Nanobody mutations at a helical surface of ribosomal protein bS20

The site on the small ribosomal subunit protein bS20, from an Acidobacteriota bacterium, posed a mixed chemical problem. Its helices placed aliphatic side chains beside many lysines and arginines, so a binder had to cover nonpolar surface while accommodating positive charge. All structures and binding outcomes described here came from computational prediction, and none was measured.

Target sequence: MANIKSAAKKARRDVKARLRNRGSRSSLKTQLKSFDALILSGNRAEALKLLPAIFGLVDRAQKTGLIHKNAANRKKSRLSIKVKKLK

Starting nanobody: DVQLVESGGGLVQAGGSLRVSCAASGRSIDSLAMGWFRQAPGKEREFVAAISSSGGSTYYADSVKGRFTISRDSAKNTVYLQMNSLKPEDTAVYYCAARLSFDLLSDDEDEFKQYWGQGTQVTVSS

The two are predicted to dock like this:
């Protein structure tokens, strides 16, 4: 029971490692870091400008196997909620 | 799992300078967006400055632009706010805040959690 969830996590990490040399994860990580600081600052307008691009990166990462579809959907939902709570 | 401890507050004369520090523990600041807020007596807490987890992006409230500088030292796991040309209106409790960066491996409910320090008092006398 407990090992099924761990095995799925490991499989996702292995796929992420294989795709890292294409640069997709690095670009997503960089944009998320800027977005994180905008959220902290409460800058809703600038955060909204980045949101479509971040969704595109998450969608691309899911299509190339970098992240699982369920994780991609959850991240997009959480990003939307977080931006909605600004101002 | 992130603890923030501010220090360096005190009494300073108008026109003076002061640096406040925020030591983080529990996580590397390389995985945290960090910022400063302040709350003056009788006022609501307001944003002052933020810095991205890479240090590549900084943001400032209009009221402090050109006078305050946010910076970080990854080796000490610490974020700083250098405050120059201080005014009596800058008198407040200064709070450090931190936000977990998004991570592709993270899928728990706490992924976007925000943490606060206890604050450090800055008093600017005229």
């Amino acid at each position: 029971m407990a090992n099924i969830k761990s095995a799925a996590k490991k499989a996702r990490r292995d796929v992420k490692a294989r795709l890292r040399n294409r640069g997709s994860r690095s670009s997503l990580k960089t944009q998320l870091k800027s977005f994180d600081a905008l959220i902290l600052s409460g800058n809703r307008a600038e955060a909204l400008k980045l949101l479509p691009a971040i969704f595109g990166l998450v969608d691309r990462a899911q299509k190339t196997g970098l992240i699982h579809k369920n994780a991609a959907n959850r991240k997009k939902s959480r990003l939307s909620i977080k931006v909605k709570k600004l101002k | 799992d992130v603890q923030l401890v501010e220090s360096g507050g005190g009494l300073v004369q108008a026109g003076g300078s002061l640096r406040v520090s925020c030591a983080a523990s529990g996580r590397s600041i390389d995985s945290l967006a960090m910022g400063w807020f302040r709350q003056a007596p009788g006022k609501e807490r307001e944003f002052v400055a933020a810095i991205s987890s890479s240090g590549g992006s900084t943001y400032y409230a209009d009221s402090v632009k050109g006078r305050f500088t946010i910076s970080r030292d990854s080796a000490k796991n610490t974020v700083y706010l250098q405050m120059n040309s201080l005014k009596p209106e800058d008198t407040a409790v200064y709070y450090c805040a931190a936000r977990l960066s998004f991570d592709l491996l993270s899928d728990d409910e706490d992924e976007f959690k925000q943490y606060w320090g206890q604050g450090t008092q800055v008093t600017v006398s005229s």

Residues were numbered sequentially along each chain, without an antibody numbering scheme. At the start, the nanobody's CDR3 loop made most of the contacts, supported by CDR1, CDR2 and the framework. Each step mutated the nanobody and was compared with the parent sequence, the best design up to that point.

1. Alanine in place of Ser57 and valine in place of Tyr59, both in CDR2, left predicted binding about the same. Tyr59 had rested on target Ala37 and Leu38, whereas valine reached only Ala37, and position 57 remained peripheral. New contacts elsewhere, including nanobody Leu105 against target Leu66, may have offset the loss. The parent sequence was kept.

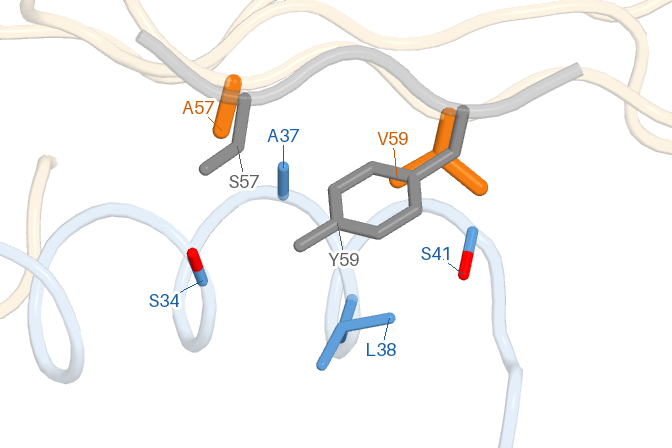
Val59 and Ala57 near target Ser34, Ala37, Leu38 and Ser41, with old side chains gray, new ones orange and target residues blue. Each close-up shows one of several predicted models, with close polar atoms joined by dashes; the text counts only contacts that most of the models share.

2. With glutamine in place of Ala33 in CDR1 and leucine in place of Phe102 in CDR3, the nanobody was predicted to bind more weakly. Ala33 had touched target Asp36, and Phe102 had lain against target Leu32 and Leu79. The variant could not be placed reliably and was dropped; crowding at 33 and loss of the ring were both possible causes.

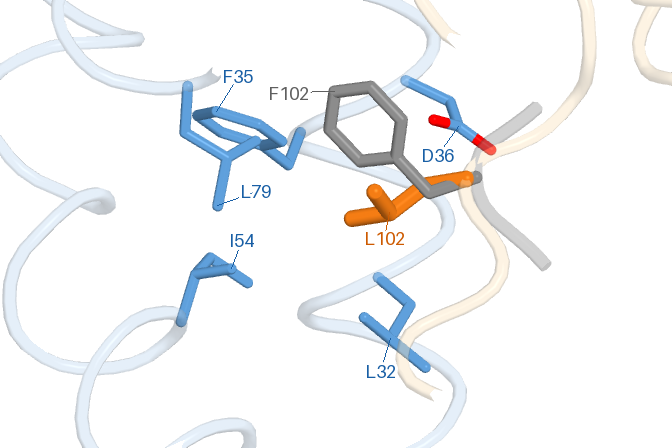
Leucine in place of Phe102, near target Leu32, Asp36, Ile54 and Leu79.

3. Alanine in place of Ser101 and isoleucine in place of Leu104, both in CDR3, made little computed difference. Alanine gave up serine's hydrogen bond to target Asp36, while position 104 exchanged target Leu28 and Ile67 for Leu57 and Val58, remaining among nonpolar partners. Neither mutation was retained.

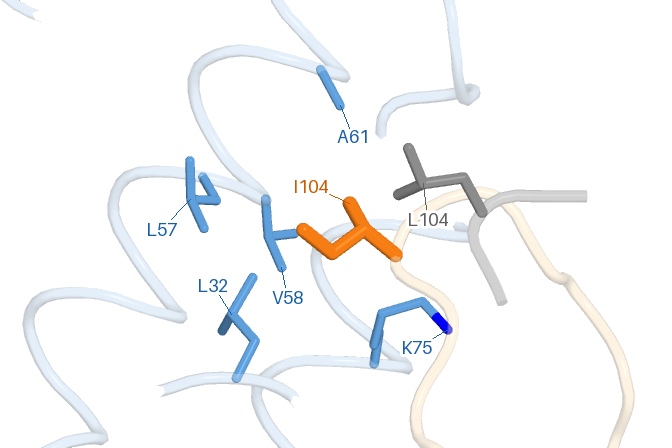
Isoleucine in place of Leu104, near target Leu57, Val58 and Ala61, with the old binder overlaid on the new pose.

4. Glutamate in place of Asp30 in CDR1 was computed to be neutral. Aspartate had only grazed target Lys33, and the longer acid found no lasting partner, suggesting that this position lay outside the working interface. Asp30 stayed.

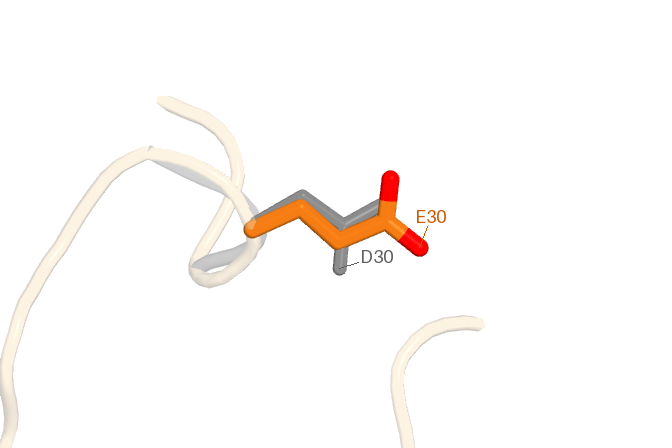
Glutamate in place of Asp30, with the old binder overlaid on the new pose and no target residue close enough to draw.

5. Tryptophan in place of Arg99 and tyrosine in place of Glu109, both in CDR3, weakened the modelled interaction. Arg99 had formed a salt bridge with target Asp36 and leaned on target Ile39, while Glu109 had scarcely reached target Arg78. No dependable binding geometry emerged, perhaps because the rigid indole did not fit, and the pair was discarded.

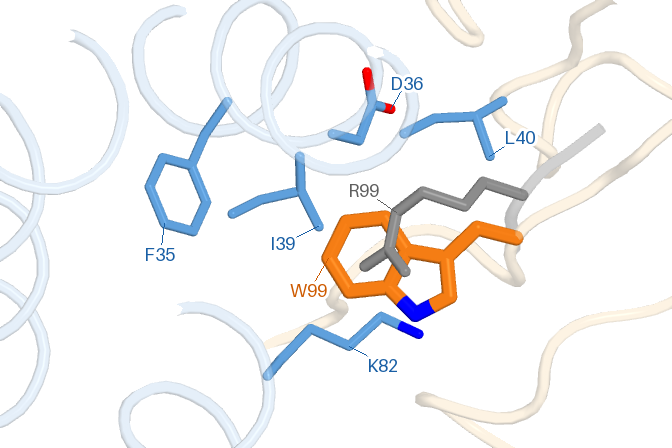
Tryptophan in place of Arg99, near target Asp36, Ile39, Leu40 and Lys82.

6. Tryptophan in place of Ser52 in CDR2, with arginine in place of Leu105 in CDR3, was computed to be unfavorable. Ser52 had skirted target Lys33 and Ala37, and Leu105 had rested against target Lys16. Added bulk or repulsion from that lysine could have been responsible, but the variant's placement was too uncertain to tell. It was set aside.

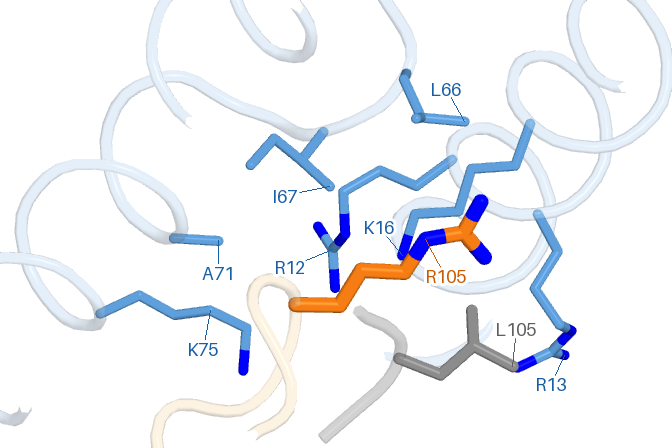
Arginine in place of Leu105, overlaid on the earlier pose near target Arg12, Arg13, Lys16 and Leu66.

7. Tyrosine in place of Glu109, this time alone, left the modelled interaction essentially unchanged and was not kept. Glutamate's marginal approach to target Arg78 gave way to no stable contact. This tolerance pointed to Trp99 as the likely cause of the loss in step 5.

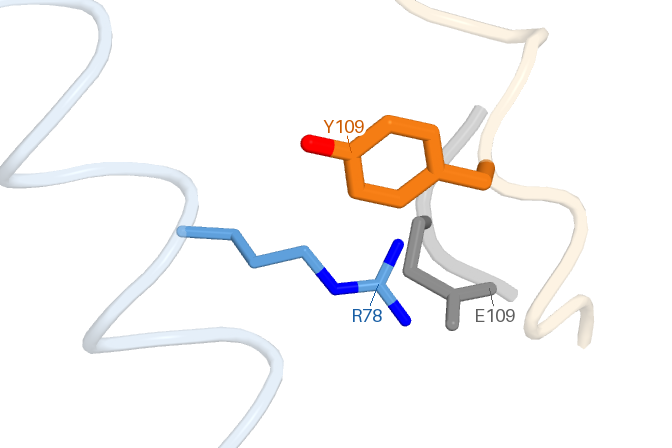
Tyrosine in place of Glu109, near target Arg78.

8. With asparagine in place of Ser54 and leucine in place of Tyr59, both in CDR2, the nanobody was predicted to bind more tightly. Asparagine settled against target Lys33, which serine had only brushed. Leucine, unlike the shorter valine, preserved contact with both target Ala37 and Leu38, and nanobody Leu105 gained target Leu66. The mutations could not be credited separately, and both entered the parent sequence.

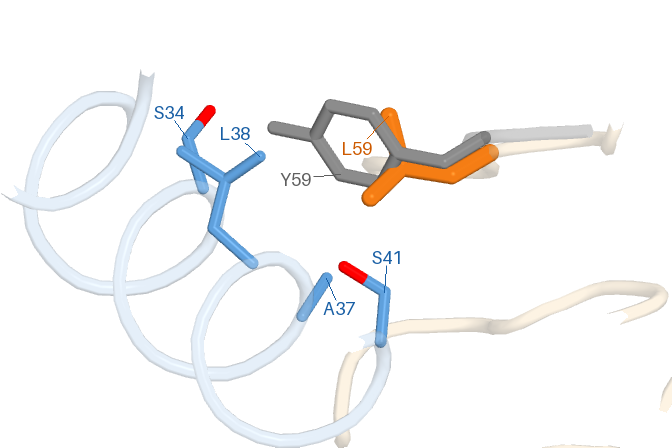
Leucine in place of Tyr59, near target Ser34, Ala37, Leu38 and Ser41.

9. Aspartate in place of Phe112 in CDR3 made the modelled interaction stronger. The ring had lain against target Arg78 and Leu79; the carboxylate instead formed a salt bridge with Arg78. Nanobody Asp108 also gained a backbone hydrogen bond to that arginine, and nanobody Gln114 bonded to the backbone of target Leu40. Complementary charge appeared to suit this basic stretch better than aromatic packing, and Asp112 was carried forward.

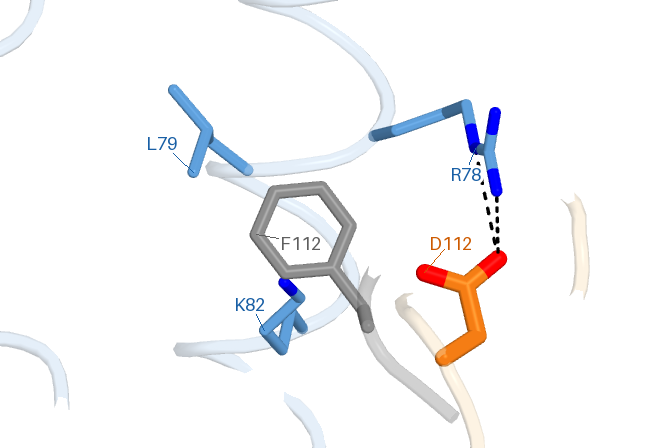
Aspartate in place of Phe112, near target Arg78, Leu79 and Lys82.

10. Serine in place of Leu59 in CDR2 and glutamate in place of Asp107 in CDR3 were together computed to be strongly unfavorable. Serine lost the packing on target Ala37 and Leu38. Glutamate kept the salt bridge to target Arg74 but lost aspartate's salt bridge and backbone hydrogen bond to target Arg78, so equal charge did not preserve the geometry. Either loss could have dominated, and neither mutation was adopted.

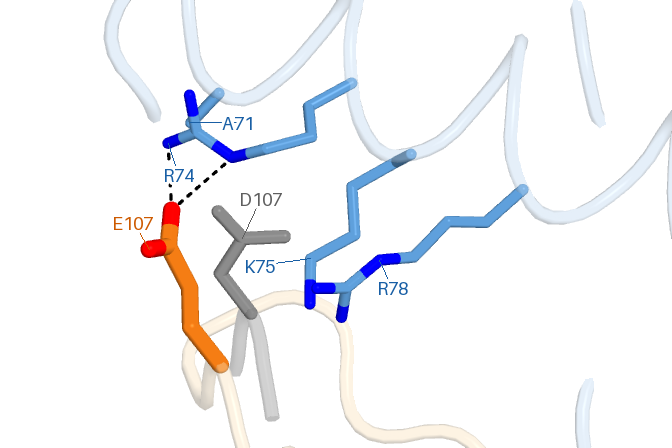
Glutamate in place of Asp107, near target Arg74, Lys75 and Arg78.

11. Phenylalanine in place of Leu104 in CDR3 had no clear effect on predicted binding. The ring retained leucine's contacts with target Val58, Ala61 and Leu66 and added Leu57. This nonpolar patch seemed to accept extra bulk without rewarding it, and the parent sequence stood.

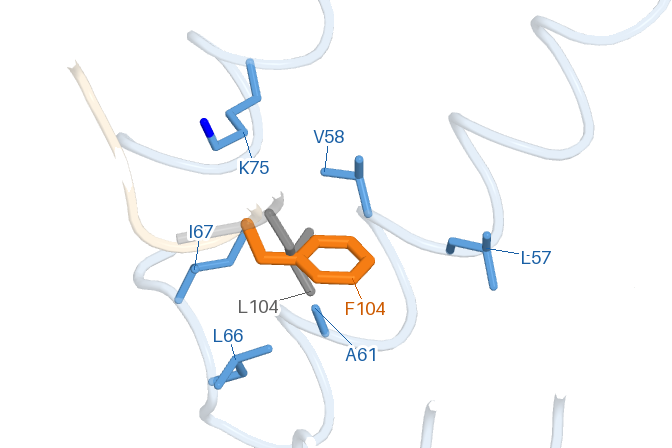
Phenylalanine in place of Leu104, near target Leu57, Val58, Ala61 and Leu66.

12. Threonine in place of Ala33 in CDR1, with isoleucine in place of Leu104 in CDR3, was computed to be favorable. Threonine kept target Asp36 and extended to target Leu40, which framework Phe37 now also touched. Isoleucine added target Ile67 to leucine's contacts. Both were carried forward; since Ile104 had brought no net gain in a different pairing in step 3, its own share remained uncertain.

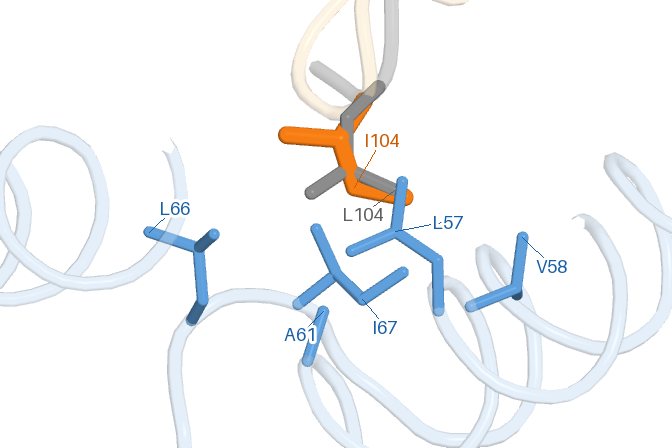
Isoleucine in place of Leu104, near target Val58, Ala61, Leu66 and Ile67.

13. Glutamate in place of Arg99 and serine in place of Asp108, both in CDR3, left predicted binding much as before. Arg99 had by then sat near the like charge of target Lys82. Glutamate formed a salt bridge there but lost target Ile39, while serine preserved the backbone hydrogen bond to target Arg78. Losses elsewhere, including nanobody Gln114's bond to target Leu40, may have cancelled the electrostatic benefit. The parent sequence remained.

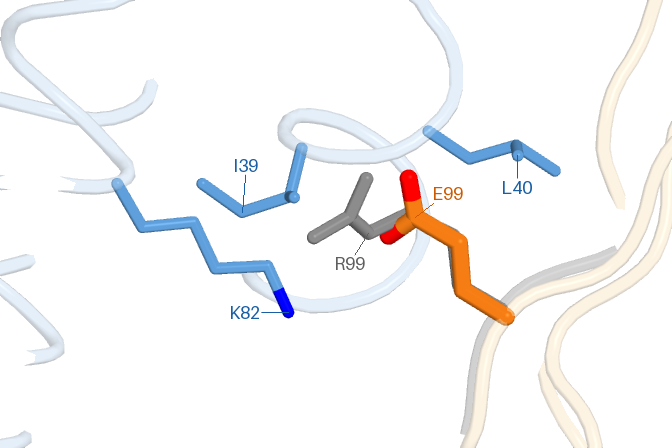
Glutamate in place of Arg99, near target Ile39, Leu40 and Lys82.

14. With isoleucine in place of Ala50 in CDR2, the nanobody was predicted to bind much more weakly. Alanine had touched target Ala37, and isoleucine also reached Leu40 and Ser41. However, nanobody Leu59 lost target Leu38, and nanobody Ile104 shifted from target Val58 and Ala61 to Leu57. The larger side chain probably acted as a wedge that disturbed distant packing, and Ala50 was retained.

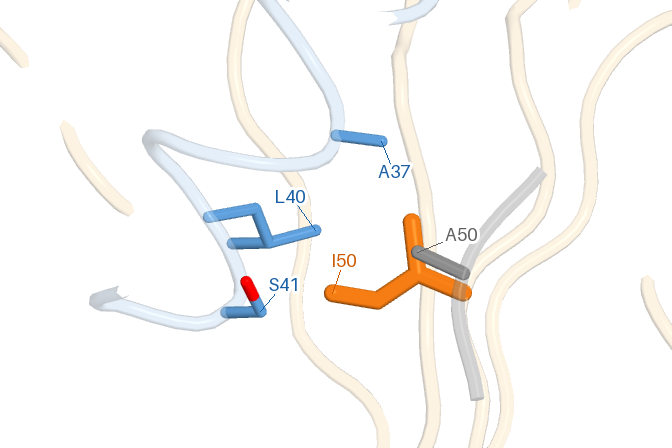
Isoleucine in place of Ala50, near target Ala37, Leu40 and Ser41.

15. Glutamine in place of Ser52 in CDR2 and tryptophan in place of Ser106 in CDR3 made the modelled interaction far weaker. Ser52 had sat against target Lys33, and Ser106 had made a backbone hydrogen bond to target Lys75. Either enlargement might have obstructed close approach, though no reliable complex was obtained to show this. Both serines stayed.

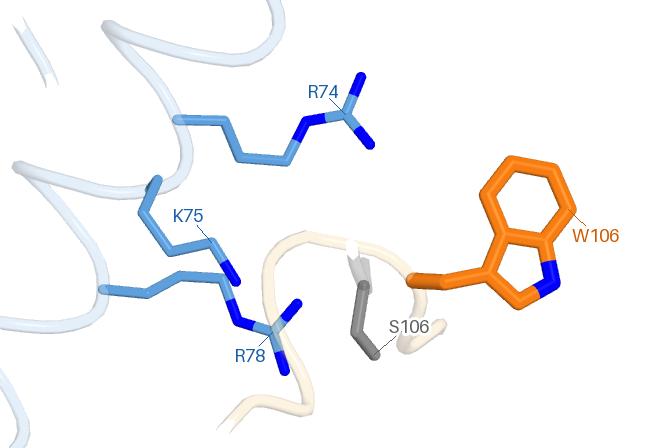
Tryptophan in place of Ser106, overlaid on the earlier pose near target Arg74, Lys75 and Arg78.

16. Isoleucine in place of Thr33 in CDR1 and aspartate in place of Ser57 in CDR2 gave weaker predicted binding. Isoleucine added target Ala37 to threonine's contacts, but aspartate, despite its complementary charge, drew away from target Lys33, and nanobody Leu105 lost target Lys16. The contacts did not single out a cause, and the pair was dropped.

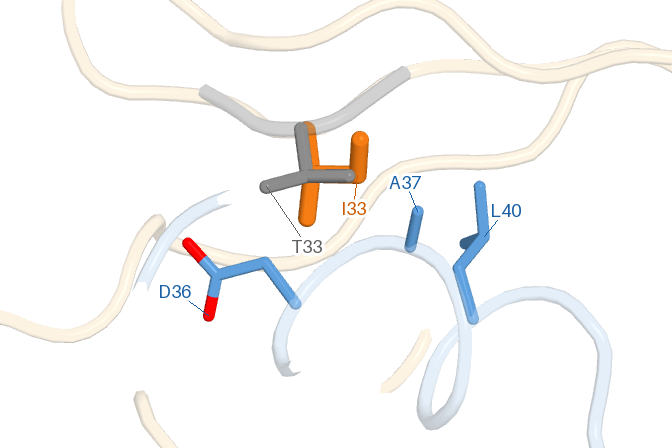
Isoleucine in place of Thr33, near target Asp36, Ala37 and Leu40.

17. Phenylalanine in place of Asp112 in CDR3, restoring the starting residue, was computed to be strongly unfavorable. Packing on target Arg78 and Lys82 replaced the salt bridge with Arg78, while nanobody Asp108 lost its backbone hydrogen bond and nanobody Ile104 lost target Ala61. This mirrored step 9 and supported a preference for the acid, which was kept.

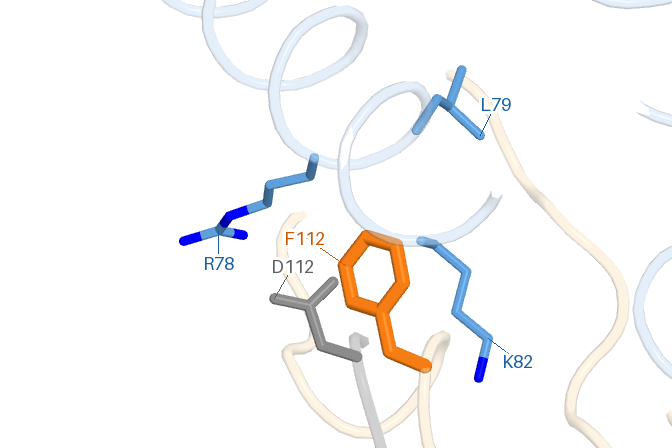
Phenylalanine in place of Asp112, near target Arg78, Leu79 and Lys82.

The best design was therefore that of step 12, carrying Thr33, Asn54, Leu59, Ile104 and Asp112. It had a confidently modelled interface and was predicted to bind much more tightly than the starting nanobody.

Final nanobody: DVQLVESGGGLVQAGGSLRVSCAASGRSIDSLTMGWFRQAPGKEREFVAAISSNGGSTLYADSVKGRFTISRDSAKNTVYLQMNSLKPEDTAVYYCAARLSFDILSDDEDEDKQYWGQGTQVTVSS

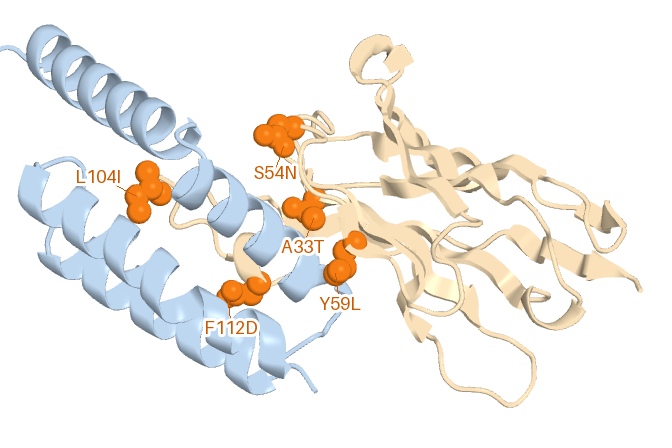
The whole final complex, with the target pale blue, the nanobody pale orange and side chains differing from the start as orange spheres.

Overall, the predictions favored acidic CDR3 residues facing the target's Arg74, Lys75 and Arg78. Nanobody Asp112 had the clearest support, with Asp107 and Glu111 also forming salt bridges. Nonpolar side chains covered the other patches: Phe102 against target Leu32, Ile54 and Leu79; Ile104 against target Val58, Ala61, Leu66 and Ile67; and Leu59 against target Ala37 and Leu38. Compact residues suited the close approach to target Lys33 through Leu40, namely Ala50 and, on evidence from paired mutations, Thr33, Ser52 and Asn54.

The predictions argued most directly against isoleucine at nanobody position 50 and phenylalanine at 112, and probably against tryptophan at 99. Shrinking Leu59 to serine, lengthening Asp107, replacing Phe102, placing arginine at 105 and enlarging Ser52 or Ser106 were suspect, although tested only in pairs. Positions 30 and 109 offered little, and added contacts at one position were no guarantee of tighter predicted binding when packing elsewhere was lost.